The binder covered a largely helical surface and adjoining strands of its target, a RelE/StbE family mRNA interferase toxin from a type II toxin-antitoxin system of Lactobacillaceae. All structures here were computed, so every effect on binding is a prediction rather than a measurement.

Target sequence: MKVFKTKQFDKNFQKYVRSDGDKEKFIQALLILTDGRKLPKNEYHDHQLLHQRNGVRDFHLASDLVVVYYRIIEDRIEFLDVGPHSKVFKKFRKF

Starting minibinder, 63 residues: NMTKEEKRIKKASKKITRKGAKILLKMMEGMSDPGADAGEKVAKVHKIIRRDLKKAIKKIKAQ

This is the structural model for those sequences.
Amino acid sequence: MKVFKTKQFDKNFQKYVRSDGDKEKFIQALLILTDGRKLPKNEYHDHQLLHQRNGVRDFHLASDLVVVYYRIIEDRIEFLDVGPHSKVFKKFRKF
Amino acid sequence: NMTKEEKRIKKASKKITRKGAKILLKMMEGMSDPGADAGEKVAKVHKIIRRDLKKAIKKIKAQ
């Protein structure tokens, strides 16, 4: 599986994903997704973004810390952004 | 109801996966090139996890 991340993701990961716990939770999610499995909903609240193209999803690292990613089945995942809910969802126009 | 063997395998898997996650986090923190495919680093960690889990299962089943 190919794994990419955007410049925006890298910048905001450094800015907002600061605790070792949040970093570890992200990497555990990465291992699950790259193993071809679905994220546990009770742990990550993973869901499709309703106003985006198919394959755009988000999950939570903390109560106000959201990762947005794009997944093409079997082949590719790309991390698009991470940050507080309000900042991330303004960019992705969830309305 | 899980057997003692299944419980031992599950415990080993959790520990091995957590170690792999720490290794991958360290690799990812060294990456600065957006647009680069991180899949090789992720694949290395999966290989380590699968190798270590295979060893652990073999050891547990030999008991």

Initially, Ala21, Leu24 and Leu25 in binder helix 1 gathered around target Ile27, while Val45, His46 and Ile49 in helix 2 met target Leu31. Each round was compared with the parent sequence, the best design up to that point.

## Round 1

The predicted effect of Gly39→Phe + Leu53→Arg on binding was an improvement. In helix 2, Phe39 rested against target Met1 and Lys2, where glycine had offered little. This may have outweighed placing Arg53 near the similarly charged target Arg37 and losing hydrogen bonds to target Val3. Both substitutions were kept.

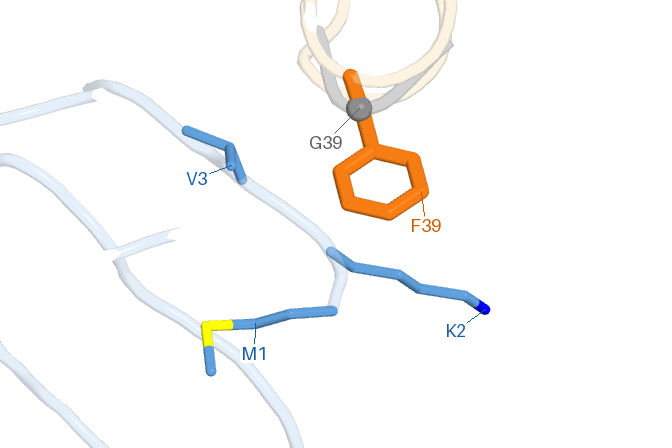
Gly39→Phe near target Met1, Lys2 and Val3, with the old residue gray, the new orange and the target's residues blue. Only one of the repeated predictions is pictured each time, with dashes for its possible hydrogen bonds; the text counts only contacts that most of the models share.

## Round 2

With Leu24→Phe + Phe39→Tyr + His46→Glu, the binder was predicted to hold the target far less firmly. No reliable pose emerged, and the parent sequence stood. His46 had touched target Asp35, which a glutamate might repel.

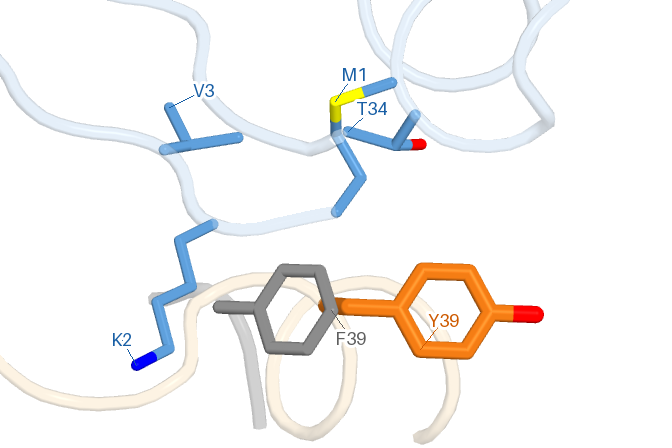
Phe39→Tyr, shown with target Met1, Lys2, Val3 and Thr34.

## Round 3

With Ala21→Met + Val45→Leu + Arg50→Ser, modelled binding weakened sharply, and the set was dropped. The binder could not be placed with confidence. Serine could not preserve Arg50's salt bridge to target Asp35, and methionine may have crowded target Ile27 and Gln28.

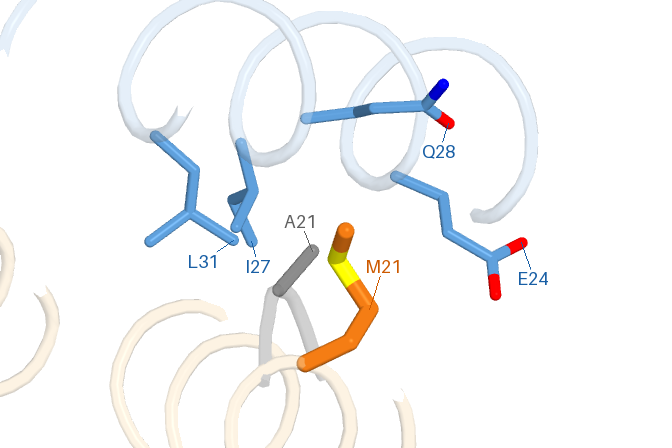
Ala21→Met among target Glu24, Ile27, Gln28 and Leu31.

## Round 4

When Ala21→Arg + Phe39→Tyr + His46→Tyr was introduced, the predicted complex was much weaker, and the variant was discarded. Its geometry was uncertain, though a long, charged arginine plausibly suited alanine's place against target Ile27 poorly.

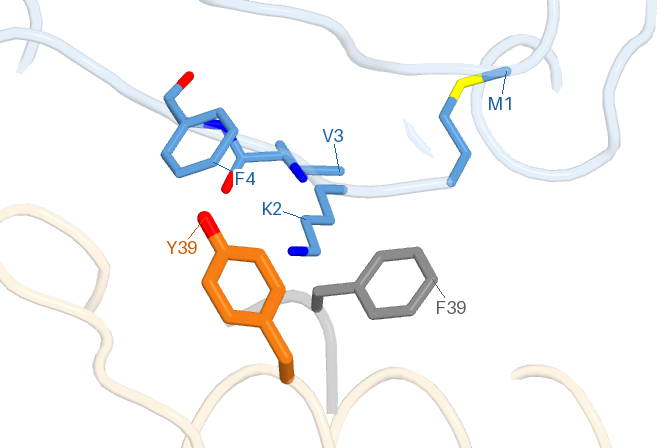
Phe39→Tyr laid onto the earlier pose, beside target Met1, Lys2, Val3 and Phe4.

## Round 5

For Gly35→Ser + Ala38→Ile + His46→Gln, predicted binding improved relative to the parent sequence. Ser35 gained a hydrogen bond to target Asp10, a possible source of the benefit. Gln46 preserved histidine's hydrogen bonds to target Thr34 and the Leu31 backbone, while Ile38 found no consistent partner. All three were carried forward.

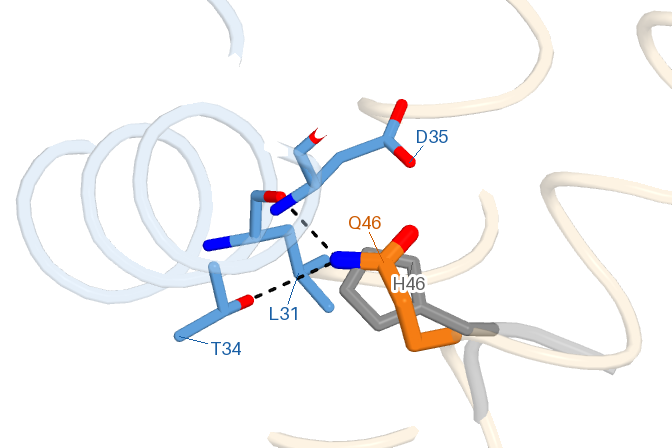
His46→Gln beside target Leu31, Thr34 and Asp35.

## Round 6

The computed effect of Val42→Asn + Gln46→Trp + Arg50→Asn was a large reduction in binding, and none was kept. No dependable structure resulted. The substitutions probably disrupted a hydrophobic contact with target Leu30, a hydrogen bond to target Thr34 and the salt bridge to target Asp35, respectively.

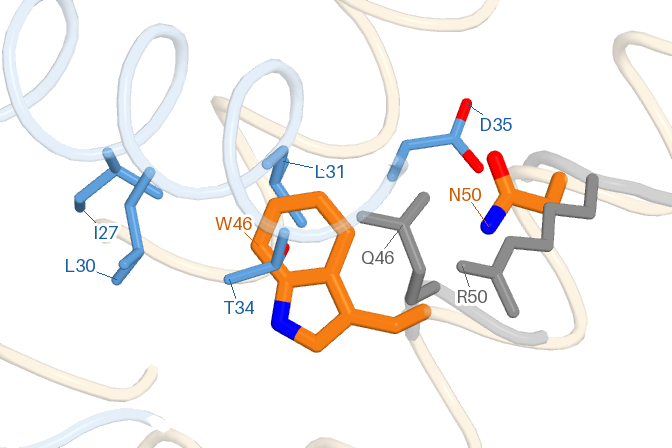
Gln46→Trp + Arg50→Asn laid onto the earlier pose, near target Leu31, Thr34 and Asp35.

## Round 7

With Pro34→Ile, the binder was expected to hold the target less firmly, so proline stayed. Proline had only grazed target Gln14, whereas isoleucine reached target Lys5, Phe13 and Phe26. These contacts did not explain the decline; perhaps proline's rigidity helped start helix 2.

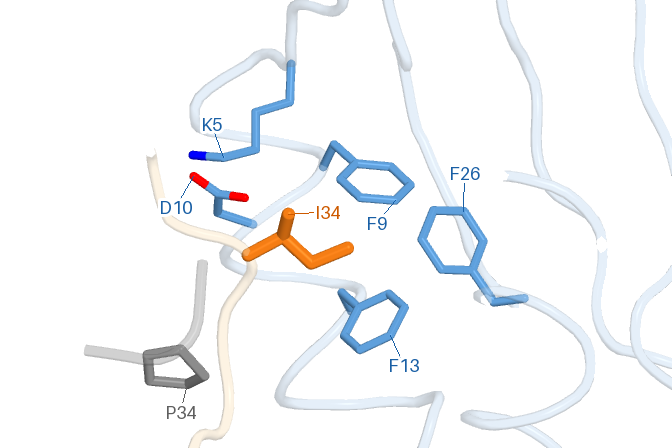
Pro34→Ile near target Lys5, Phe13 and Phe26, with the old binder laid onto the new pose.

## Round 8

With Leu25→Glu + Glu29→Asp, predicted binding weakened greatly, leaving no trustworthy pose, and the pair was dropped. Leu25 had lain against target Asp20, Lys23 and Ile27, and loop residue Glu29 already sat near that aspartate. Another acid likely added repulsion while sacrificing hydrophobic contact.

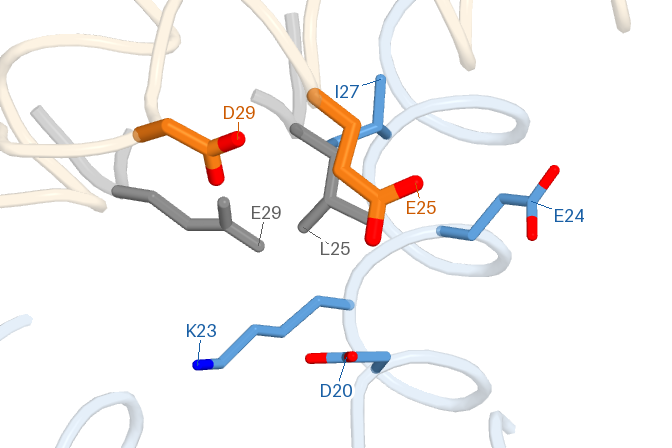
Leu25→Glu + Glu29→Asp with target Asp20, Lys23, Glu24 and Ile27.

## Round 9

When Ser35→Pro + Val42→Leu was introduced, the modelled complex was about as tight as before. Proline gave up the hydrogen bond to target Asp10, while leucine reached target Leu31 as well as Leu30. The effects may have cancelled, and the parent sequence remained.

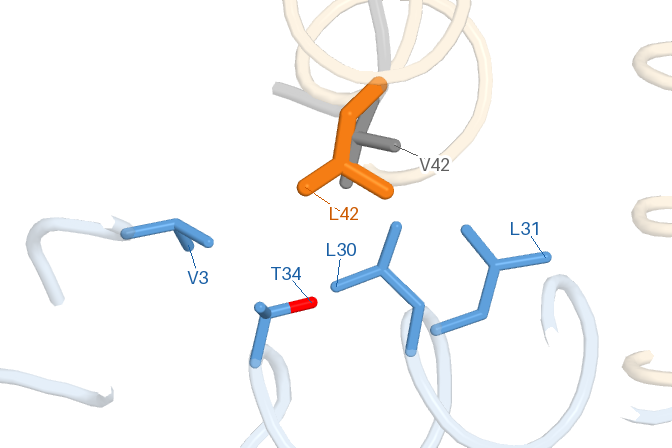
Val42→Leu among target Val3, Leu30, Leu31 and Thr34.

## Round 10

For Ser35→Gly + Phe39→Gly + Arg53→Leu, computed binding deteriorated severely. In the parent sequence, Phe39 by now nestled against target Val3, Lys5, Leu30 and Phe79, and Arg53 formed a salt bridge with target Asp35. These reversions removed most of that, along with Ser35's hydrogen bond, and the binder shifted. They were not adopted.

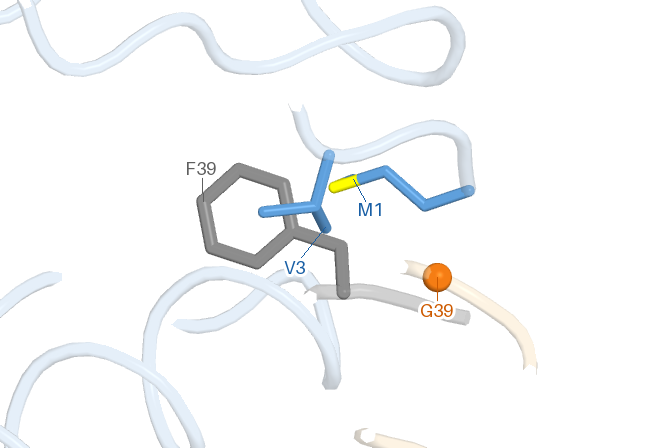
Phe39→Gly near target Met1 and Val3, with the old binder laid onto the new pose.

## Round 11

The predicted effect of Lys14→Ile + Leu24→Arg + Arg50→Lys was a steep reduction in binding, and the set was rejected. With the pose unresolved, possible causes included losing Lys14's salt bridge to target Glu43 and putting charge against target Ile27 and Leu31, where Leu24 had been.

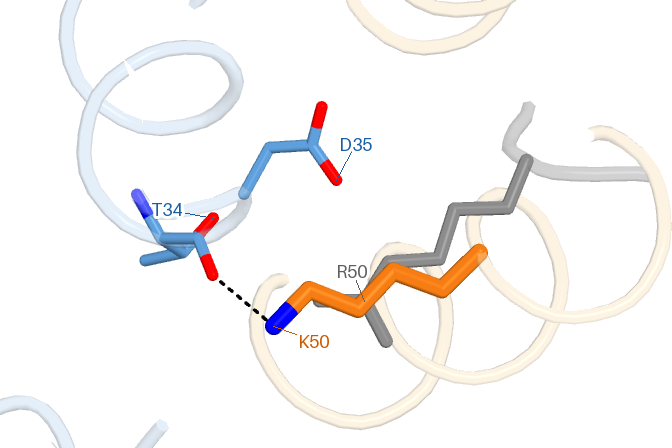
Arg50→Lys beside target Thr34 and Asp35.

## Round 12

With Ile49→Val, the binder was predicted to hold the target more firmly, and valine entered the parent sequence. The shorter side chain lost contact with target Leu31, while Gln46 settled against that leucine. Trimming may have let helix 2 seat better.

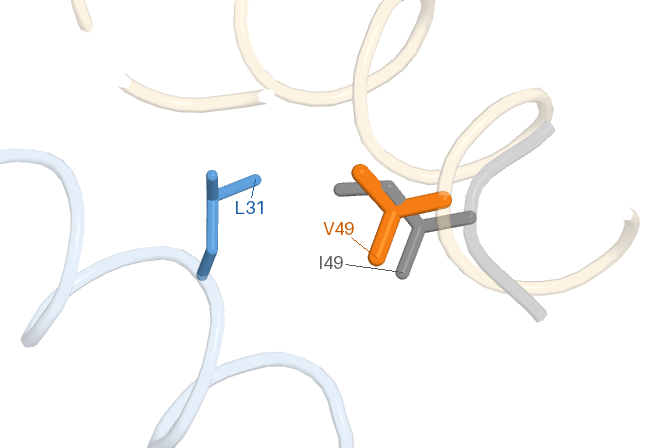
Ile49→Val beside target Leu31.

## Round 13

With Phe39→Gly + Gln46→His + Arg53→Leu, modelled binding weakened, and the variant was set aside. The binder moved, but histidine retained glutamine's hydrogen bonds. The missing aromatic ring and the lost salt bridge from Arg53 to target Asp35 therefore seemed likelier causes.

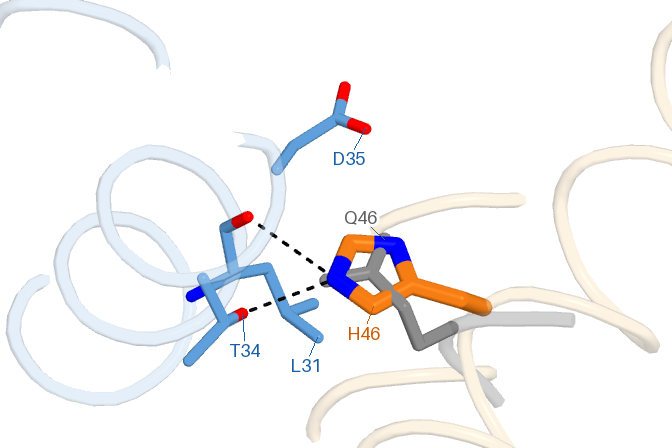
Gln46→His with target Leu31, Thr34 and Asp35.

## Round 14

When Thr17→Val + Phe39→Gly + Arg53→Leu was introduced, the predicted complex was weaker, so the parent sequence stood. Valine, lacking a hydroxyl, lost Thr17's hydrogen bond from helix 1 to target Arg37. Removing Phe39 and Arg53 again came with a displaced binder, obscuring valine's own effect.

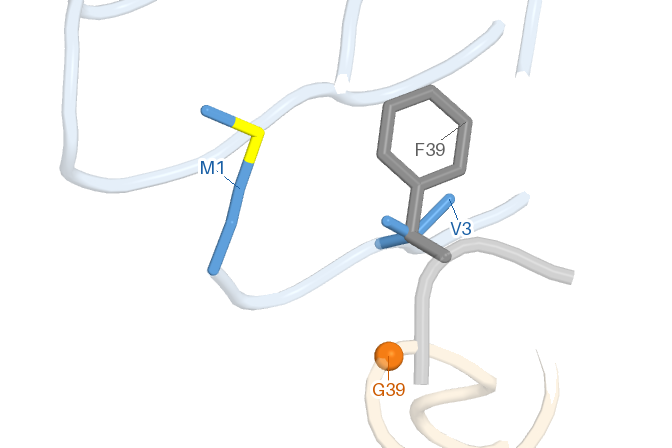
Phe39→Gly beside target Met1 and Val3, with the old binder superposed on the new pose.

## Round 15

For Ser32→Leu + Val45→Ser + Arg53→Ala, predicted binding deteriorated greatly, and nothing was retained. No convincing pose was found. Loop residue Ser32 had lacked a stable partner and Val45 had only brushed target Leu31, so losing Arg53's salt bridge or destabilizing helix 2 may have mattered.

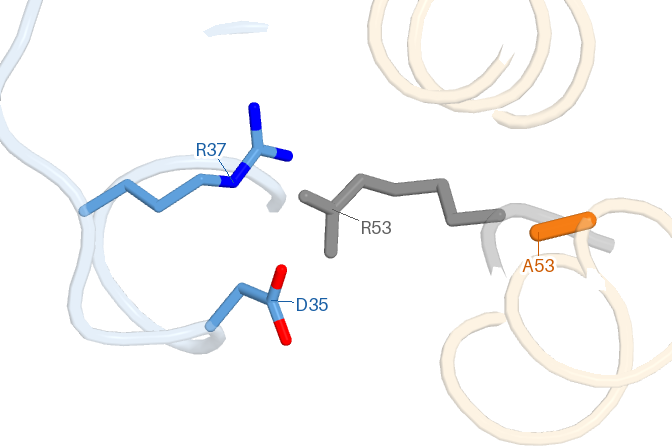
Arg53→Ala near target Asp35 and Arg37.

## Round 16

The modelled effect of Lys14→His + Ile38→Gly + Phe39→Asp was a reduction in binding, and the set was dropped. None of the new residues engaged the target consistently. The salt bridge to target Glu43 vanished, and aspartate presumably suited the largely hydrophobic site of Phe39 poorly.

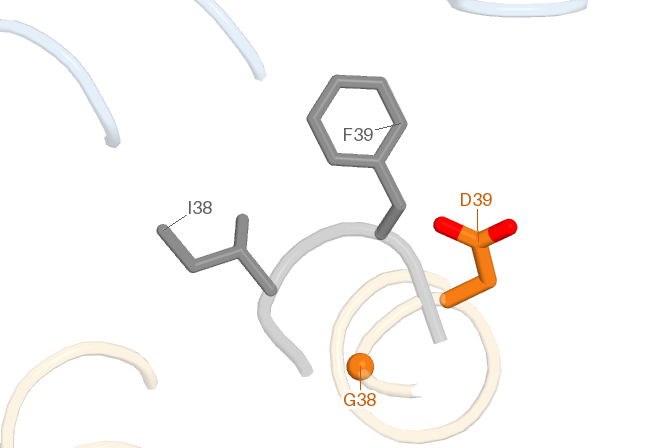
Ile38→Gly + Phe39→Asp, with the old binder laid onto the new pose and no target residue close enough to draw.

## Round 17

With Lys22→Asp + Leu24→Phe + Gln46→His, the binder was expected to hold the target far less firmly, and the variant was discarded. Asp22 put negative charge beside target Glu24, where lysine had rested, and His46 lacked glutamine's hydrogen bonds this time. Either could have hurt, while Phe24 still met target Ile27.

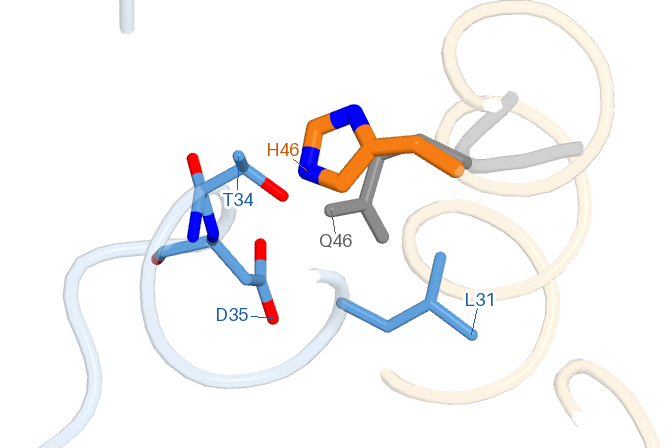
Gln46→His near target Leu31, Thr34 and Asp35.

## Round 18

With Ala36→Lys + Val45→Ile + Arg50→Lys, predicted binding improved, and all three were kept. Lys36, like alanine, only skimmed target Lys5, and Lys50 maintained the salt bridge to target Asp35. The gain may have come from Ile45 covering target Leu31 more fully, or from Pro34 settling against target Phe13 and Gln14.

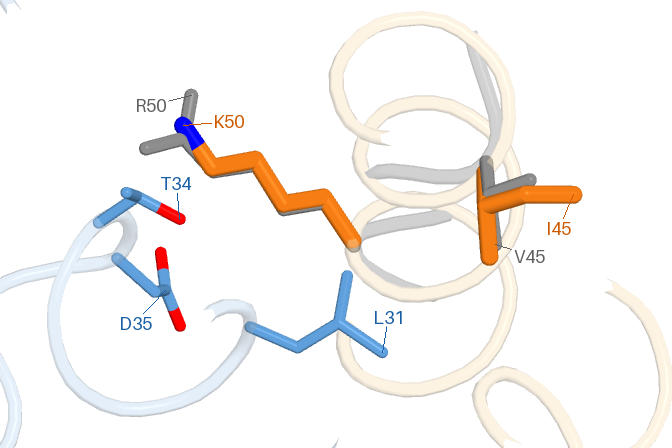
Val45→Ile + Arg50→Lys beside target Leu31, Thr34 and Asp35.

## The resulting design

The best design overall, predicted to bind far better than the start, was: NMTKEEKRIKKASKKITRKGAKILLKMMEGMSDPSKDIFEKVAKIQKIVKRDRKKAIKKIKAQ

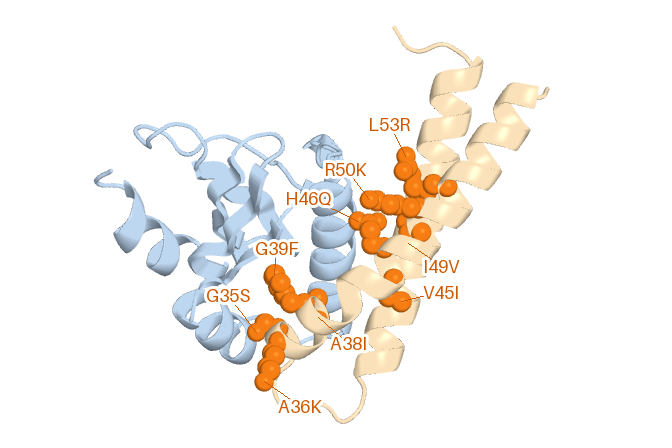
The final complex, with the target pale blue, the binder pale orange and side chains that differ from the start as orange spheres.

The predictions favored a hydrophobic center. Binder Ala21, Leu24 and Leu25 covered target Ile27, Val42 and Ile45 covered target Leu31, and Ile38 met target Phe13 and Phe26. Binder Phe39 lay among target Val3, Phe9, Phe26, Leu30 and Phe79. Only two preferences were tested in isolation: proline at binder position 34 and valine at 49, each over isoleucine.

Around that center, the favored binder offered hydrogen bonds from Thr17, Ser35 and Gln46 to target Arg37, Asp10 and Thr34, respectively. Its positive charges faced acids: Lys14 at target Glu43, Arg18 and Lys22 at target Glu24, and Lys50 and Arg53 at target Asp35. Judging from combined substitutions, the predictions argued against acids at binder positions 22, 25 and 46, long or charged side chains at 21, phenylalanine or arginine at 24, removing the ring at 39, and neutralizing 50 or 53.